# An antibody Fv against a Deinococcus Roadblock/LAMTOR2 domain-containing protein

The target is a Roadblock/LAMTOR2 domain-containing protein from Deinococcus: MAEIIGLPGVEGAVLSGPDGLSLESYGHYTELLAAELTALRAVFERAARPNGLGQVSRVAVTAETLEIVAVASGPYTAAAALTRGIDTRGAQQALARLALQLSLPGAGNAR

The starting Fv, with each chain numbered sequentially: VH: QITLKESGPTLVKPTQTLTLTCTVSGFSLKYASLHWIRQPPGKALEWLGVIFIAGDTVYNAAFMSRLTITKDNSKNQVVLTMNNMDPVDTATYYCARRITGINGLRYWGQGTLVTVSS VL: DIQMTQSPSSLSASVGDRVTITCKASQDTRRDVAWYQQKPGKAPKLLIYDASKLITGVPDRFSGSGYGTDFTFTISSLQPEDIATYFCQQRGSPQRTFGQGTKLEIK

Computed backbone of the complex, before any changes:
């Protein structure tokens, strides 16, 4: 979470559980990045099931005023909203590191 | 029933290191971040820092040179360490957490007063 | 750091009065402001988050509004149990800064 919050142009970030509720959040757009994005992924996963695609692991949306990115691994989804026009590749990689780290056995151990 | 409780010394001498422990129950630190806040007597709340679910931290810039927050998920404990204590660091120290879906600190410990004096 | 300036620093009002407390952020914090009530000797209690969202169980005489830098906390009809110090907190930056507080007393 700390890495994502520090990235340029981040206006909001969440870490969500499987129910789509935020476990951690920063800034704005928290309902969009948590519950609404979880619902969108579920709709797509249902539509894609006959093709055997499995679960959606990444979402990237460019809207008129906002960039939205999310990465899921296991029960966790990490998502961020960025200012329109910002390159989101760095944010996507940071979100992926967080989601993967938390999905590994023994993840979240204190430092 | 979610509870947080701060424990540690109530009196510290100048230059010494303060170590406070927040013991949590009713939830797992695998699913919640934890914040430390202090309040000097009669003064405003001061946010000190947060430890996130993954164990990464963000500190108040005014304290980051002498502040460390760590946790042990298996012990349900978050530990605040503050080096080089000074009488101006006399305060009530709180640990607090948010609730899922809520953008604010919903659960607070009762707080512990730490006095820094000779 | 985003600084939060509360005004007034203290306030005295009668039961039934409308009470208004303001917080001004030094930088745009959008809606990312929370309001806390703290009674003497107690930990703070979260009343409002995201500028205007009331925590379940908080009486509806409490409300909040604002966007950007100017935020308002209102008690529509002051009750005796509302004696407390009130704090705003910004969440629009990593630093999570509190305002200096407003001490509310009954006349």
């Amino acid at each position: 979470m700390a890495e994502i919050i520090g990235l340029p142009g981040v206006e909001g970030a969440v870490l969500s559980g499987p129910d789509g509720l935020s476990l951690e959040s920063y800034g704005h757009y928290t309902e969009l990045l948590a519950a609404e994005l979880t619902a969108l992924r579920a709709v797509f996963e249902r539509a894609a099931r006959p093709n055997g695609l499995g679960q959606v692991s990444r979402v990237a949306v460019t809207a008129e005023t906002l960039e939205i990115v999310a990465v899921a691994s296991g029960p966790y989804t990490a998502a961020a909203a960025l200012t329109r026009g910002i390159d989101t590749r760095g944010a996507q990689q940071a979100l992926a590191r967080l989601a993967l780290q938390l999905s590994l056995p023994g993840a979240g151990n204190a430092r | 029933q979610i509870t947080l409780k701060e424990s540690g010394p109530t009196l510290v001498k100048p230059t010494q290191t303060l170590t406070l422990t927040c013991t949590v129950s009713g939830f797992s630190l695998k699913y919640a971040s934890l914040h430390w806040i202090r309040q000097p007597p009669g003064k405003a709340l001061e946010w000190l820092g947060v430890i996130f679910i993954a164990g990464d931290t963000v500190y108040n810039a005014a304290f980051m040179s002498r502040l460390t927050i760590t946790k042990d998920n298996s012990k349900n404990q978050v530990v605040l360490t503050m080096n080089n204590m000074d009488p101006v660091d006399t305060a009530t120290y709180y640990c607090a957490r948010r609730i899922t879906g809520i953008n604010g600190l919903r659960y607070w410990g009762q707080g512990t007063l730490v006095t820094v004096s000779s | 750091d985003i600084q939060m300036t509360q005004s007034p620093s203290s306030l005295s009002a009668s039961v039934g009065d409308r009470v208004t407390i303001t917080c001004k952020a030094s930088q745009d914090t959008r809606r990312d402001v929370a309001w806390y009530q703290q009674k003497p000797g107690k930990a703070p209690k979260l009343l409002i988050y995201d500028a205007s969202k009331l925590i379940t169980g908080v009486p509806d005489r409490f409300s909040g509004s604002g966007y950007g830098t100017d935020f308002t906390f209102t008690i529509s009809s002051l009750q005796p149990e509302d004696i407390a110090t009130y704090f705003c907190q910004q969440r629009g930056s990593p630093q999570r800064t509190f305002g200096q507080g407003t001490k509310l007393e009954i006349k």

Every structure and effect described here rests on a computed prediction of the interface, not on measurement.

## The heavy chain along target Ser22 to Ser25

Heavy Arg98Leu with light Ser93Val is predicted to weaken binding relative to the starting design, which remains the reference. In CDR-H3, Arg98 hydrogen-bonds to target Ser22 and the Leu23 backbone and lies against Glu24. Leucine cannot donate those bonds and keeps no stable contact, while heavy Asn103 loses its bonds to target Ser25 and Thr30. Light residue 93 only grazes target Tyr26 either way, so the heavy mutation is the likelier cause.

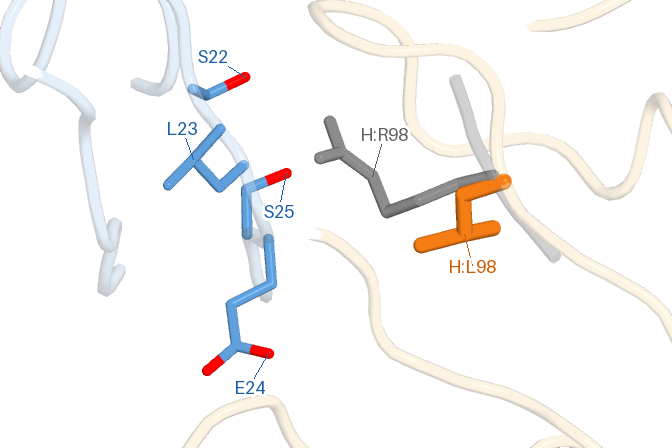
Heavy Arg98Leu, with the old side chain in gray, the new one in orange and target Ser22 to Ser25 in blue. The close-ups each come from a single predicted structure, whose polar contacts are dashed; some don't hold up in repeat predictions, and the text doesn't count them.

Heavy Ser33Arg with light Ser93Asn is predicted to be neutral and is not kept. The CDR-H1 serine rests against target Glu24, and arginine adds a salt bridge there and a bond to the Ser25 backbone. Losses elsewhere may offset this, including the packing of heavy Tyr31 on target Tyr76 and heavy Ile53 on target Leu102. Light Asn93 stays peripheral.

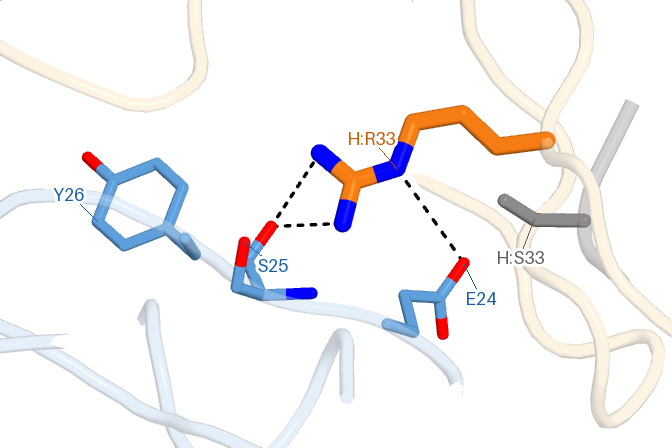
Heavy Ser33Arg beside target Glu24, Ser25 and Tyr26.

Pairing heavy Gly101Leu with light Ser93Ala is expected to hurt, so the reference stands. The backbone of Gly101, in CDR-H3, bonds to both backbone and side chain of target Ser22, which leucine merely brushes. Heavy Asn103 and light Arg91 also lose bonds to target Ser25. With light residue 93 still marginal, the likely explanation is that a side chain at heavy 101 obstructs a close backbone approach.

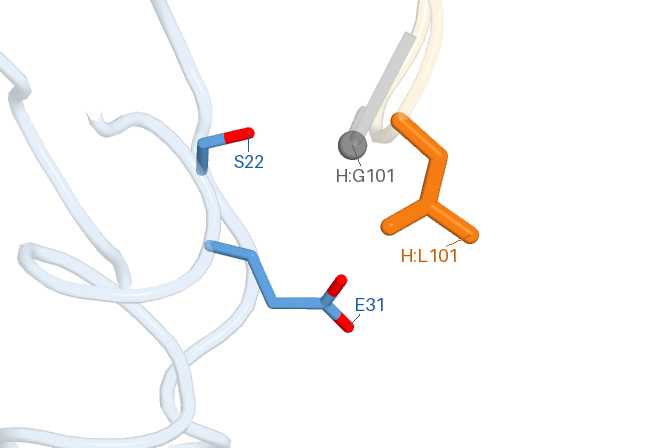
Heavy Gly101Leu with target Ser22 and Glu31.

## CDR-H2 at the target's N-terminus

Heavy Asp56Leu with light Asp32Gly is predicted to weaken binding greatly and is discarded. Heavy Asp56 bonds to the backbone of target Met1 and Ala2, a natural place for a carboxylate at the start of a helix. Light Asp32 lies against target His28. The variant cannot be placed reliably on the target, so either loss could be responsible.

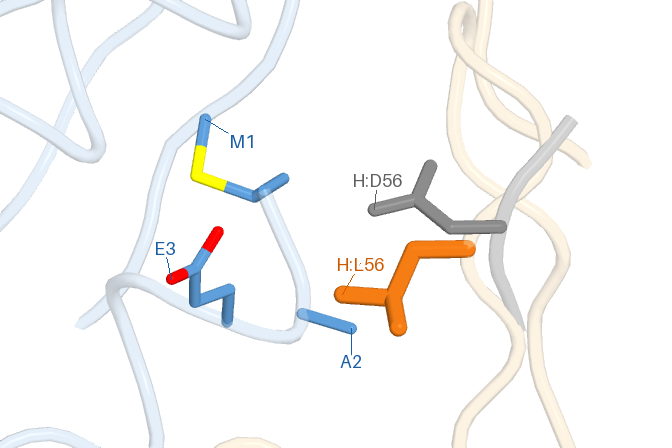
Heavy Asp56Leu, superimposed on the reference pose, near target Met1, Ala2 and Glu3.

## CDR-H3 and CDR-H1 around target Leu21 and Leu23

Heavy Arg98Lys with heavy Thr100His is predicted to strengthen binding, and this variant becomes the reference. Lysine gives up the bond to the target Leu23 backbone but, unlike leucine, keeps the positive charge and the bonds to target Ser22. Histidine packs against target Leu23, whereas threonine met Leu21. The ring may cover this hydrophobic patch better, although the two contributions cannot be separated.

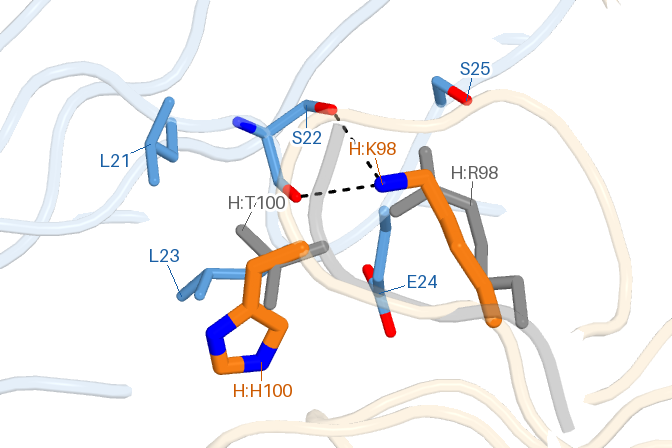
Heavy Arg98Lys and Thr100His along target Leu21 to Ser25.

Adding heavy Lys30Thr and heavy Ile99Ala is expected to help, and both join the reference. Heavy residue 30 keeps its backbone bond to target Tyr76, and Ala99 just reaches target Ser22, where isoleucine had no lasting contact. The gains appear next door: heavy Tyr31 now meets target Leu23, and heavy His100 adds target Leu21. Perhaps smaller side chains let the loops settle closer.

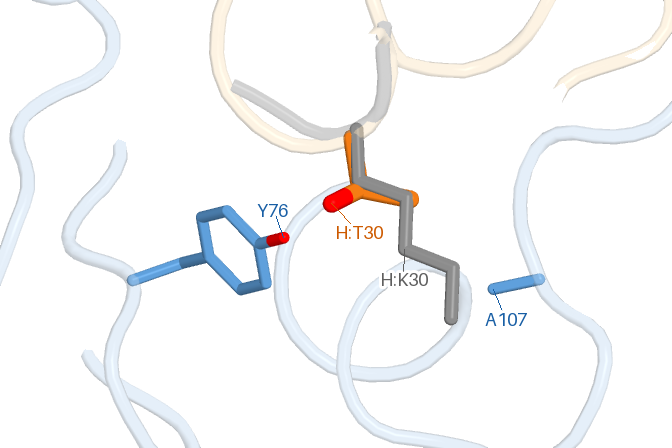
Heavy Lys30Thr with target Tyr76 and Ala107.

## Both chains around target Tyr26

Light Ile55Ala with light Ser93Arg is predicted to leave binding about the same, and the reference is unchanged. Light residue 55 has no stable target contact in either form, and arginine at 93 skims target Tyr26 as serine did. Neither position seems to contribute much.

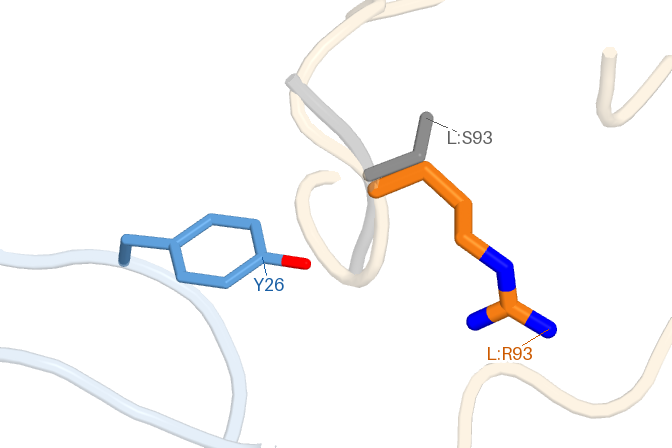
Light Ser93Arg next to target Tyr26.

For heavy Phe52Glu with light Arg91Glu, the prediction is neutral, and neither is retained. The CDR-H2 phenylalanine sits against target Met1, Ala2, Ile5 and Glu24. Glutamate trades some of that packing for hydrogen bonds to target Tyr26 and the backbone of Met1 and Ala2, while bringing a like charge near Glu24. Light residue 91 loses its bonds to target Ser25 and Gly27. Gains and losses may roughly cancel.

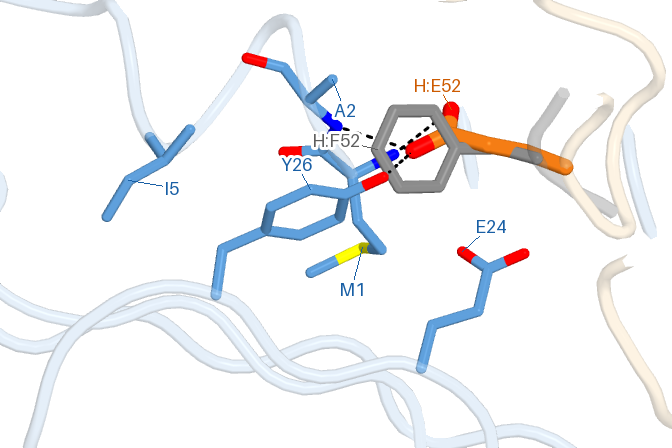
Heavy Phe52Glu among target Met1, Ala2, Ile5, Glu24 and Tyr26.

## The heavy loops across the central strand and N-terminus

Heavy His100Ala with heavy Asn103Gln is predicted to be deleterious and is dropped. Alanine still touches target Leu21 but no longer reaches Leu23. The longer glutamine bonds to target Ser22 and Ser25 instead of Ser25 and Thr30, and heavy Gly101 loses one bond to target Ser22. Both reduced hydrophobic cover and a rearranged polar network could contribute.

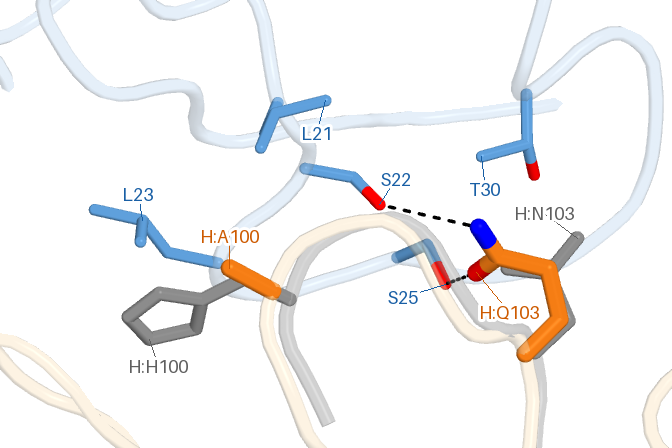
Heavy His100Ala and Asn103Gln with target Leu21, Ser22, Leu23, Ser25 and Thr30.

Heavy Ser33Tyr with heavy Phe52His is expected to hurt badly, leaving the reference in place. Both original residues lie against target Glu24, and the variant has no dependable pose to inspect. Since arginine was tolerated at heavy 33 and glutamate at heavy 52, size or polarity alone is a poor explanation. A rigid ring at 33 might crowd this shared site.

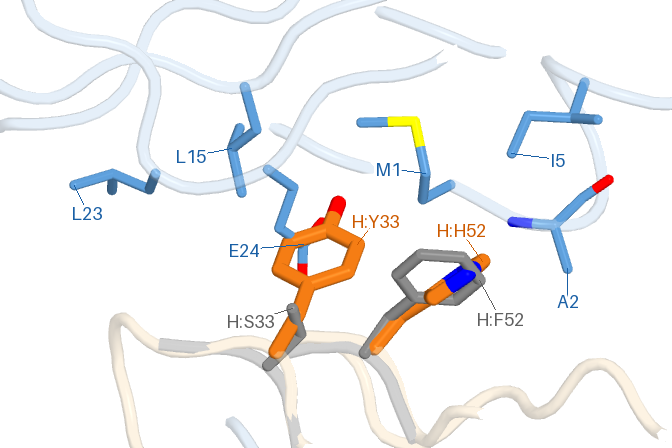
Heavy Ser33Tyr and Phe52His, overlaid on the reference pose, with target Met1, Ala2, Ile5, Leu15, Leu23 and Glu24.

Combining heavy Thr57Ala with heavy Gly101Phe is predicted to weaken binding sharply, and neither is kept. Heavy residue 57 grazes target Ala2 before and after. Phenylalanine finds packing on target Gly20 and Leu21 but forfeits the backbone bonds to Ser22, and heavy Lys98 loses a bond to that serine too. As with leucine, the site appears to need glycine's close fit.

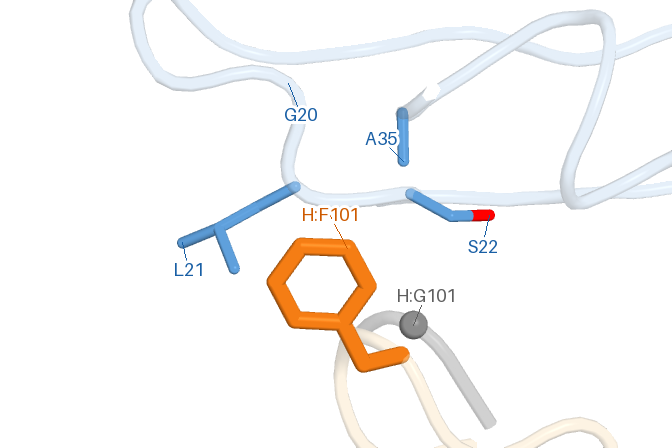
Heavy Gly101Phe with target Gly20, Leu21, Ser22 and Ala35.

Heavy Ala54Phe with heavy Asp56Phe is predicted to be strongly deleterious and is set aside. In the reference, heavy Ala54 lightly touches target Leu98, Gln101, Leu102 and Gly108, so a ring may not fit. Phenylalanine at 56 also cannot make aspartate's bonds to the target's N-terminal backbone. No reliable pose emerges to test either idea.

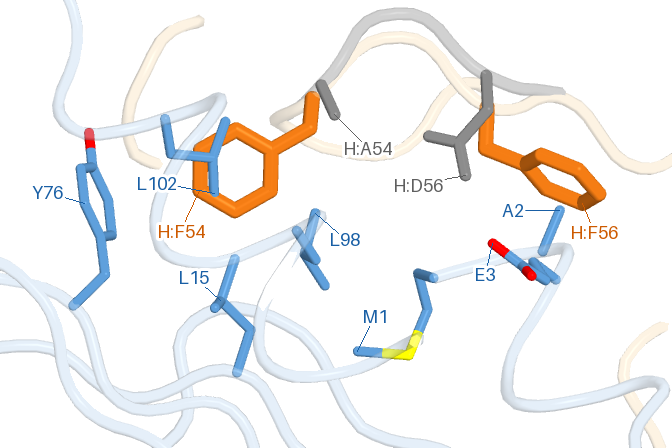
Heavy Ala54Phe and Asp56Phe, placed on the reference pose, with target Met1, Ala2, Leu98 and Leu102.

## CDR-L1, CDR-L3 and CDR-H3 along target Ser25 to Thr30

Light Arg30Lys with light Asp32Tyr is expected to hurt and is not adopted. The CDR-L1 arginine forms a salt bridge with target Glu11, bonds to Tyr29 and lies against His28. The shorter lysine keeps only the His28 contact. Tyrosine preserves the packing on target Gly27 and His28 and adds a bond to the Tyr29 backbone, apparently too little to compensate.

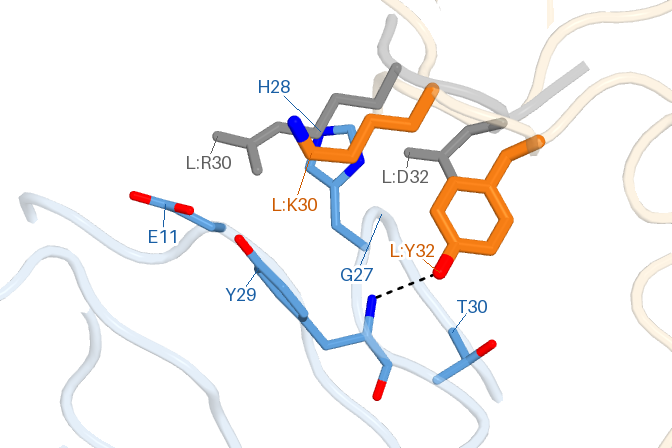
Light Arg30Lys and Asp32Tyr with target Glu11 and Gly27 to Thr30.

With light Asp32Lys and light Gly92Trp, predicted binding is much weaker, and the reference holds. Lysine leaves target Gly27 and His28 for a bond to target Thr30. The CDR-L3 tryptophan takes over that packing, and its backbone bond shifts from target Tyr26 to Gly27. Heavy Phe52, Val58 and Lys98 each lose a contact, suggesting that the added bulk displaces the Fv.

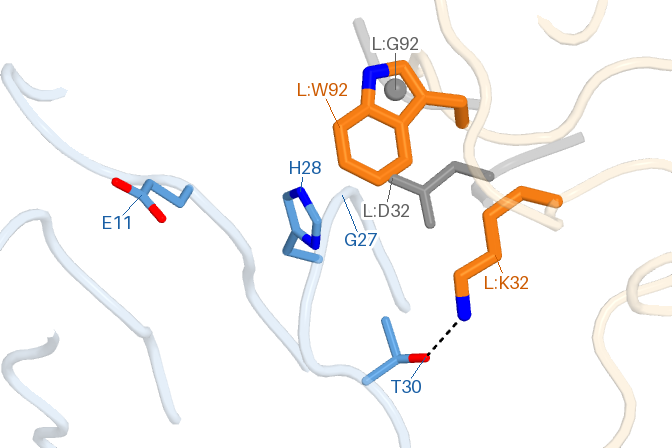
Light Asp32Lys and Gly92Trp with target Glu11, Gly27, His28 and Thr30.

Heavy Asn103Asp with light Arg96Leu is expected to make little difference and is not carried forward. Aspartate matches asparagine in length and, unlike glutamine, keeps the bonds to both target Ser25 and Thr30. Light residue 96 gives up only glancing contacts with target Ser25 and Tyr26. Light Arg91 also loses its bonds to target Ser25, with no evident net cost.

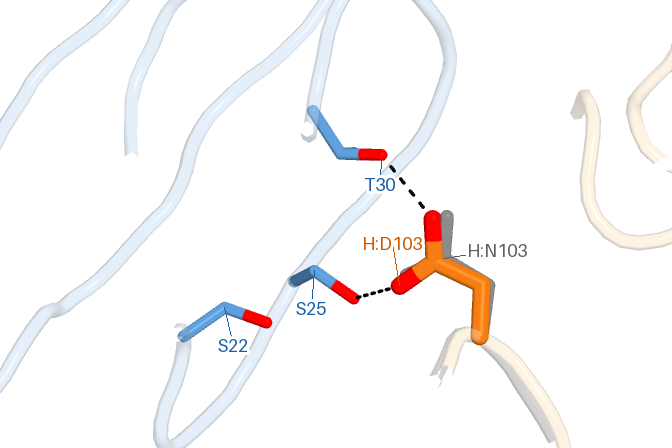
Heavy Asn103Asp with target Ser22, Ser25 and Thr30.

## The flanks at target Leu102 and His28

Heavy Tyr31Thr with heavy Ile53Asn is predicted to weaken binding severely and is discarded. Isoleucine nestles among target Leu15, Leu23 and Leu102, and also packs on Glu24 and bonds to it through the backbone. Polar asparagine retains only the Leu102 contact. Threonine scarcely reaches target Leu23 and Tyr76, which tyrosine covered. Together the mutations probably dismantle the main hydrophobic contact.

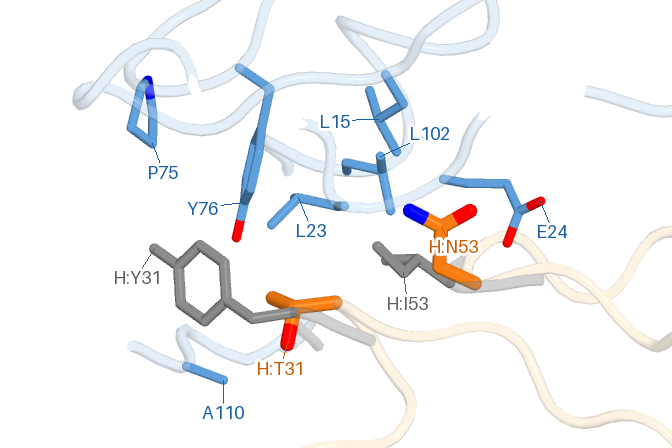
Heavy Tyr31Thr and Ile53Asn with target Leu15, Leu23, Glu24, Tyr76 and Leu102.

Light Arg30Tyr with light Asp32Tyr is predicted to be deleterious, so the reference stays. The rings maintain the packing around target Gly27 and His28, but the salt bridge to Glu11 and the bond to Tyr29 disappear, along with some heavy chain packing. This again suggests a role for arginine, though both variants that replace it also carry light Asp32Tyr.

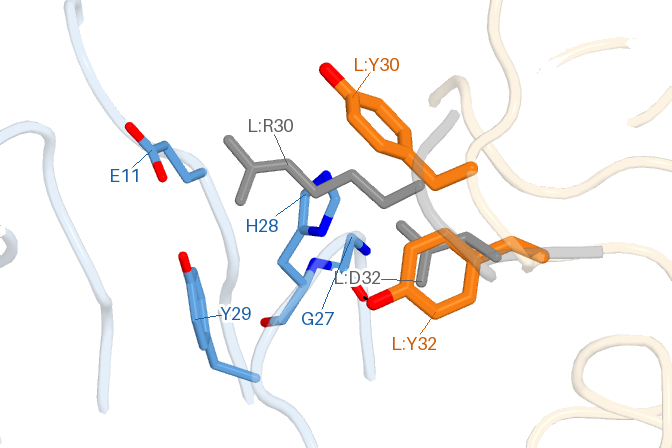
Light Arg30Tyr and Asp32Tyr with target Glu11, Gly27, His28 and Tyr29.

Heavy Ala54Tyr with light Lys53Arg is expected to hurt greatly and is not kept. Light residue 53 preserves its salt bridge with target Glu31. Tyrosine packs on target Leu98 and Gln101 and bonds to the backbone of that helix, but heavy Ile53 loses target Leu15 and Leu102, and heavy Thr30 loses its bond to target Tyr76. The ring seems to gain its contacts by prying more valuable ones apart.

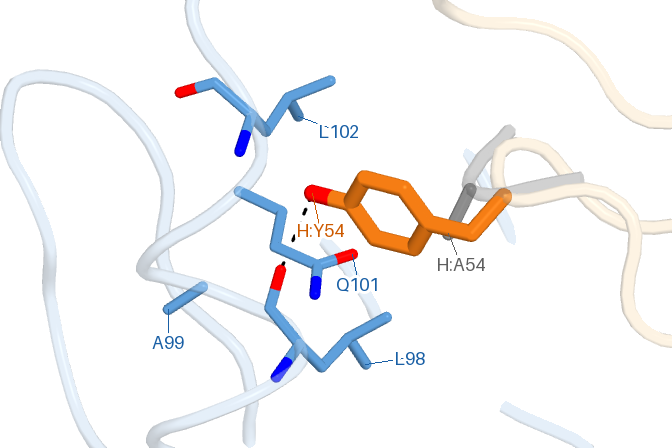
Heavy Ala54Tyr with target Leu98, Ala99, Gln101 and Leu102.

## The whole interface

The best design carries heavy Lys30Thr, Arg98Lys, Ile99Ala and Thr100His, with the light chain unchanged. It is predicted to bind far better than the start, and its interface is modelled with confidence.

Its sequence: VH: QITLKESGPTLVKPTQTLTLTCTVSGFSLTYASLHWIRQPPGKALEWLGVIFIAGDTVYNAAFMSRLTITKDNSKNQVVLTMNNMDPVDTATYYCARKAHGINGLRYWGQGTLVTVSS VL: DIQMTQSPSSLSASVGDRVTITCKASQDTRRDVAWYQQKPGKAPKLLIYDASKLITGVPDRFSGSGYGTDFTFTISSLQPEDIATYFCQQRGSPQRTFGQGTKLEIK

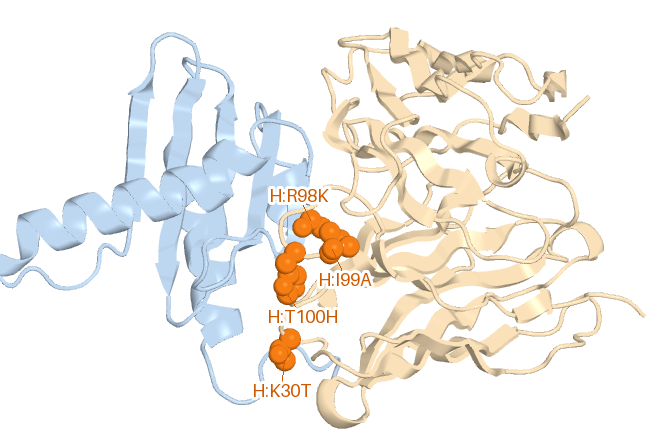
The final complex, with the target in pale blue, the binder in pale orange and side chains that differ from the start as orange spheres.

The predictions favor a CDR-H3 that fits closely along target Leu21 to Ser25. That means a positively charged hydrogen-bond donor at heavy 98, glycine at 101 and a short polar asparagine or aspartate at 103. The best combination has heavy Lys98, small residues at heavy 30 and 99, and heavy His100 over the two target leucines. Alongside, aromatic heavy Tyr31 and aliphatic heavy Ile53 cover the target's hydrophobic patch.

At the edges, the predictions favor heavy Asp56 at the target's N-terminus, light Arg30 reaching target Glu11, and light Asp32 against target His28. They disfavor bulk at heavy 54 and 101 and possibly light 92, and hydrophobic replacements at heavy 56 and 98. Because the mutations all come in pairs, these preferences remain inferences, but they suggest that a new contact seldom pays if it disturbs the bonds to target Ser22 or the packing of heavy Ile53.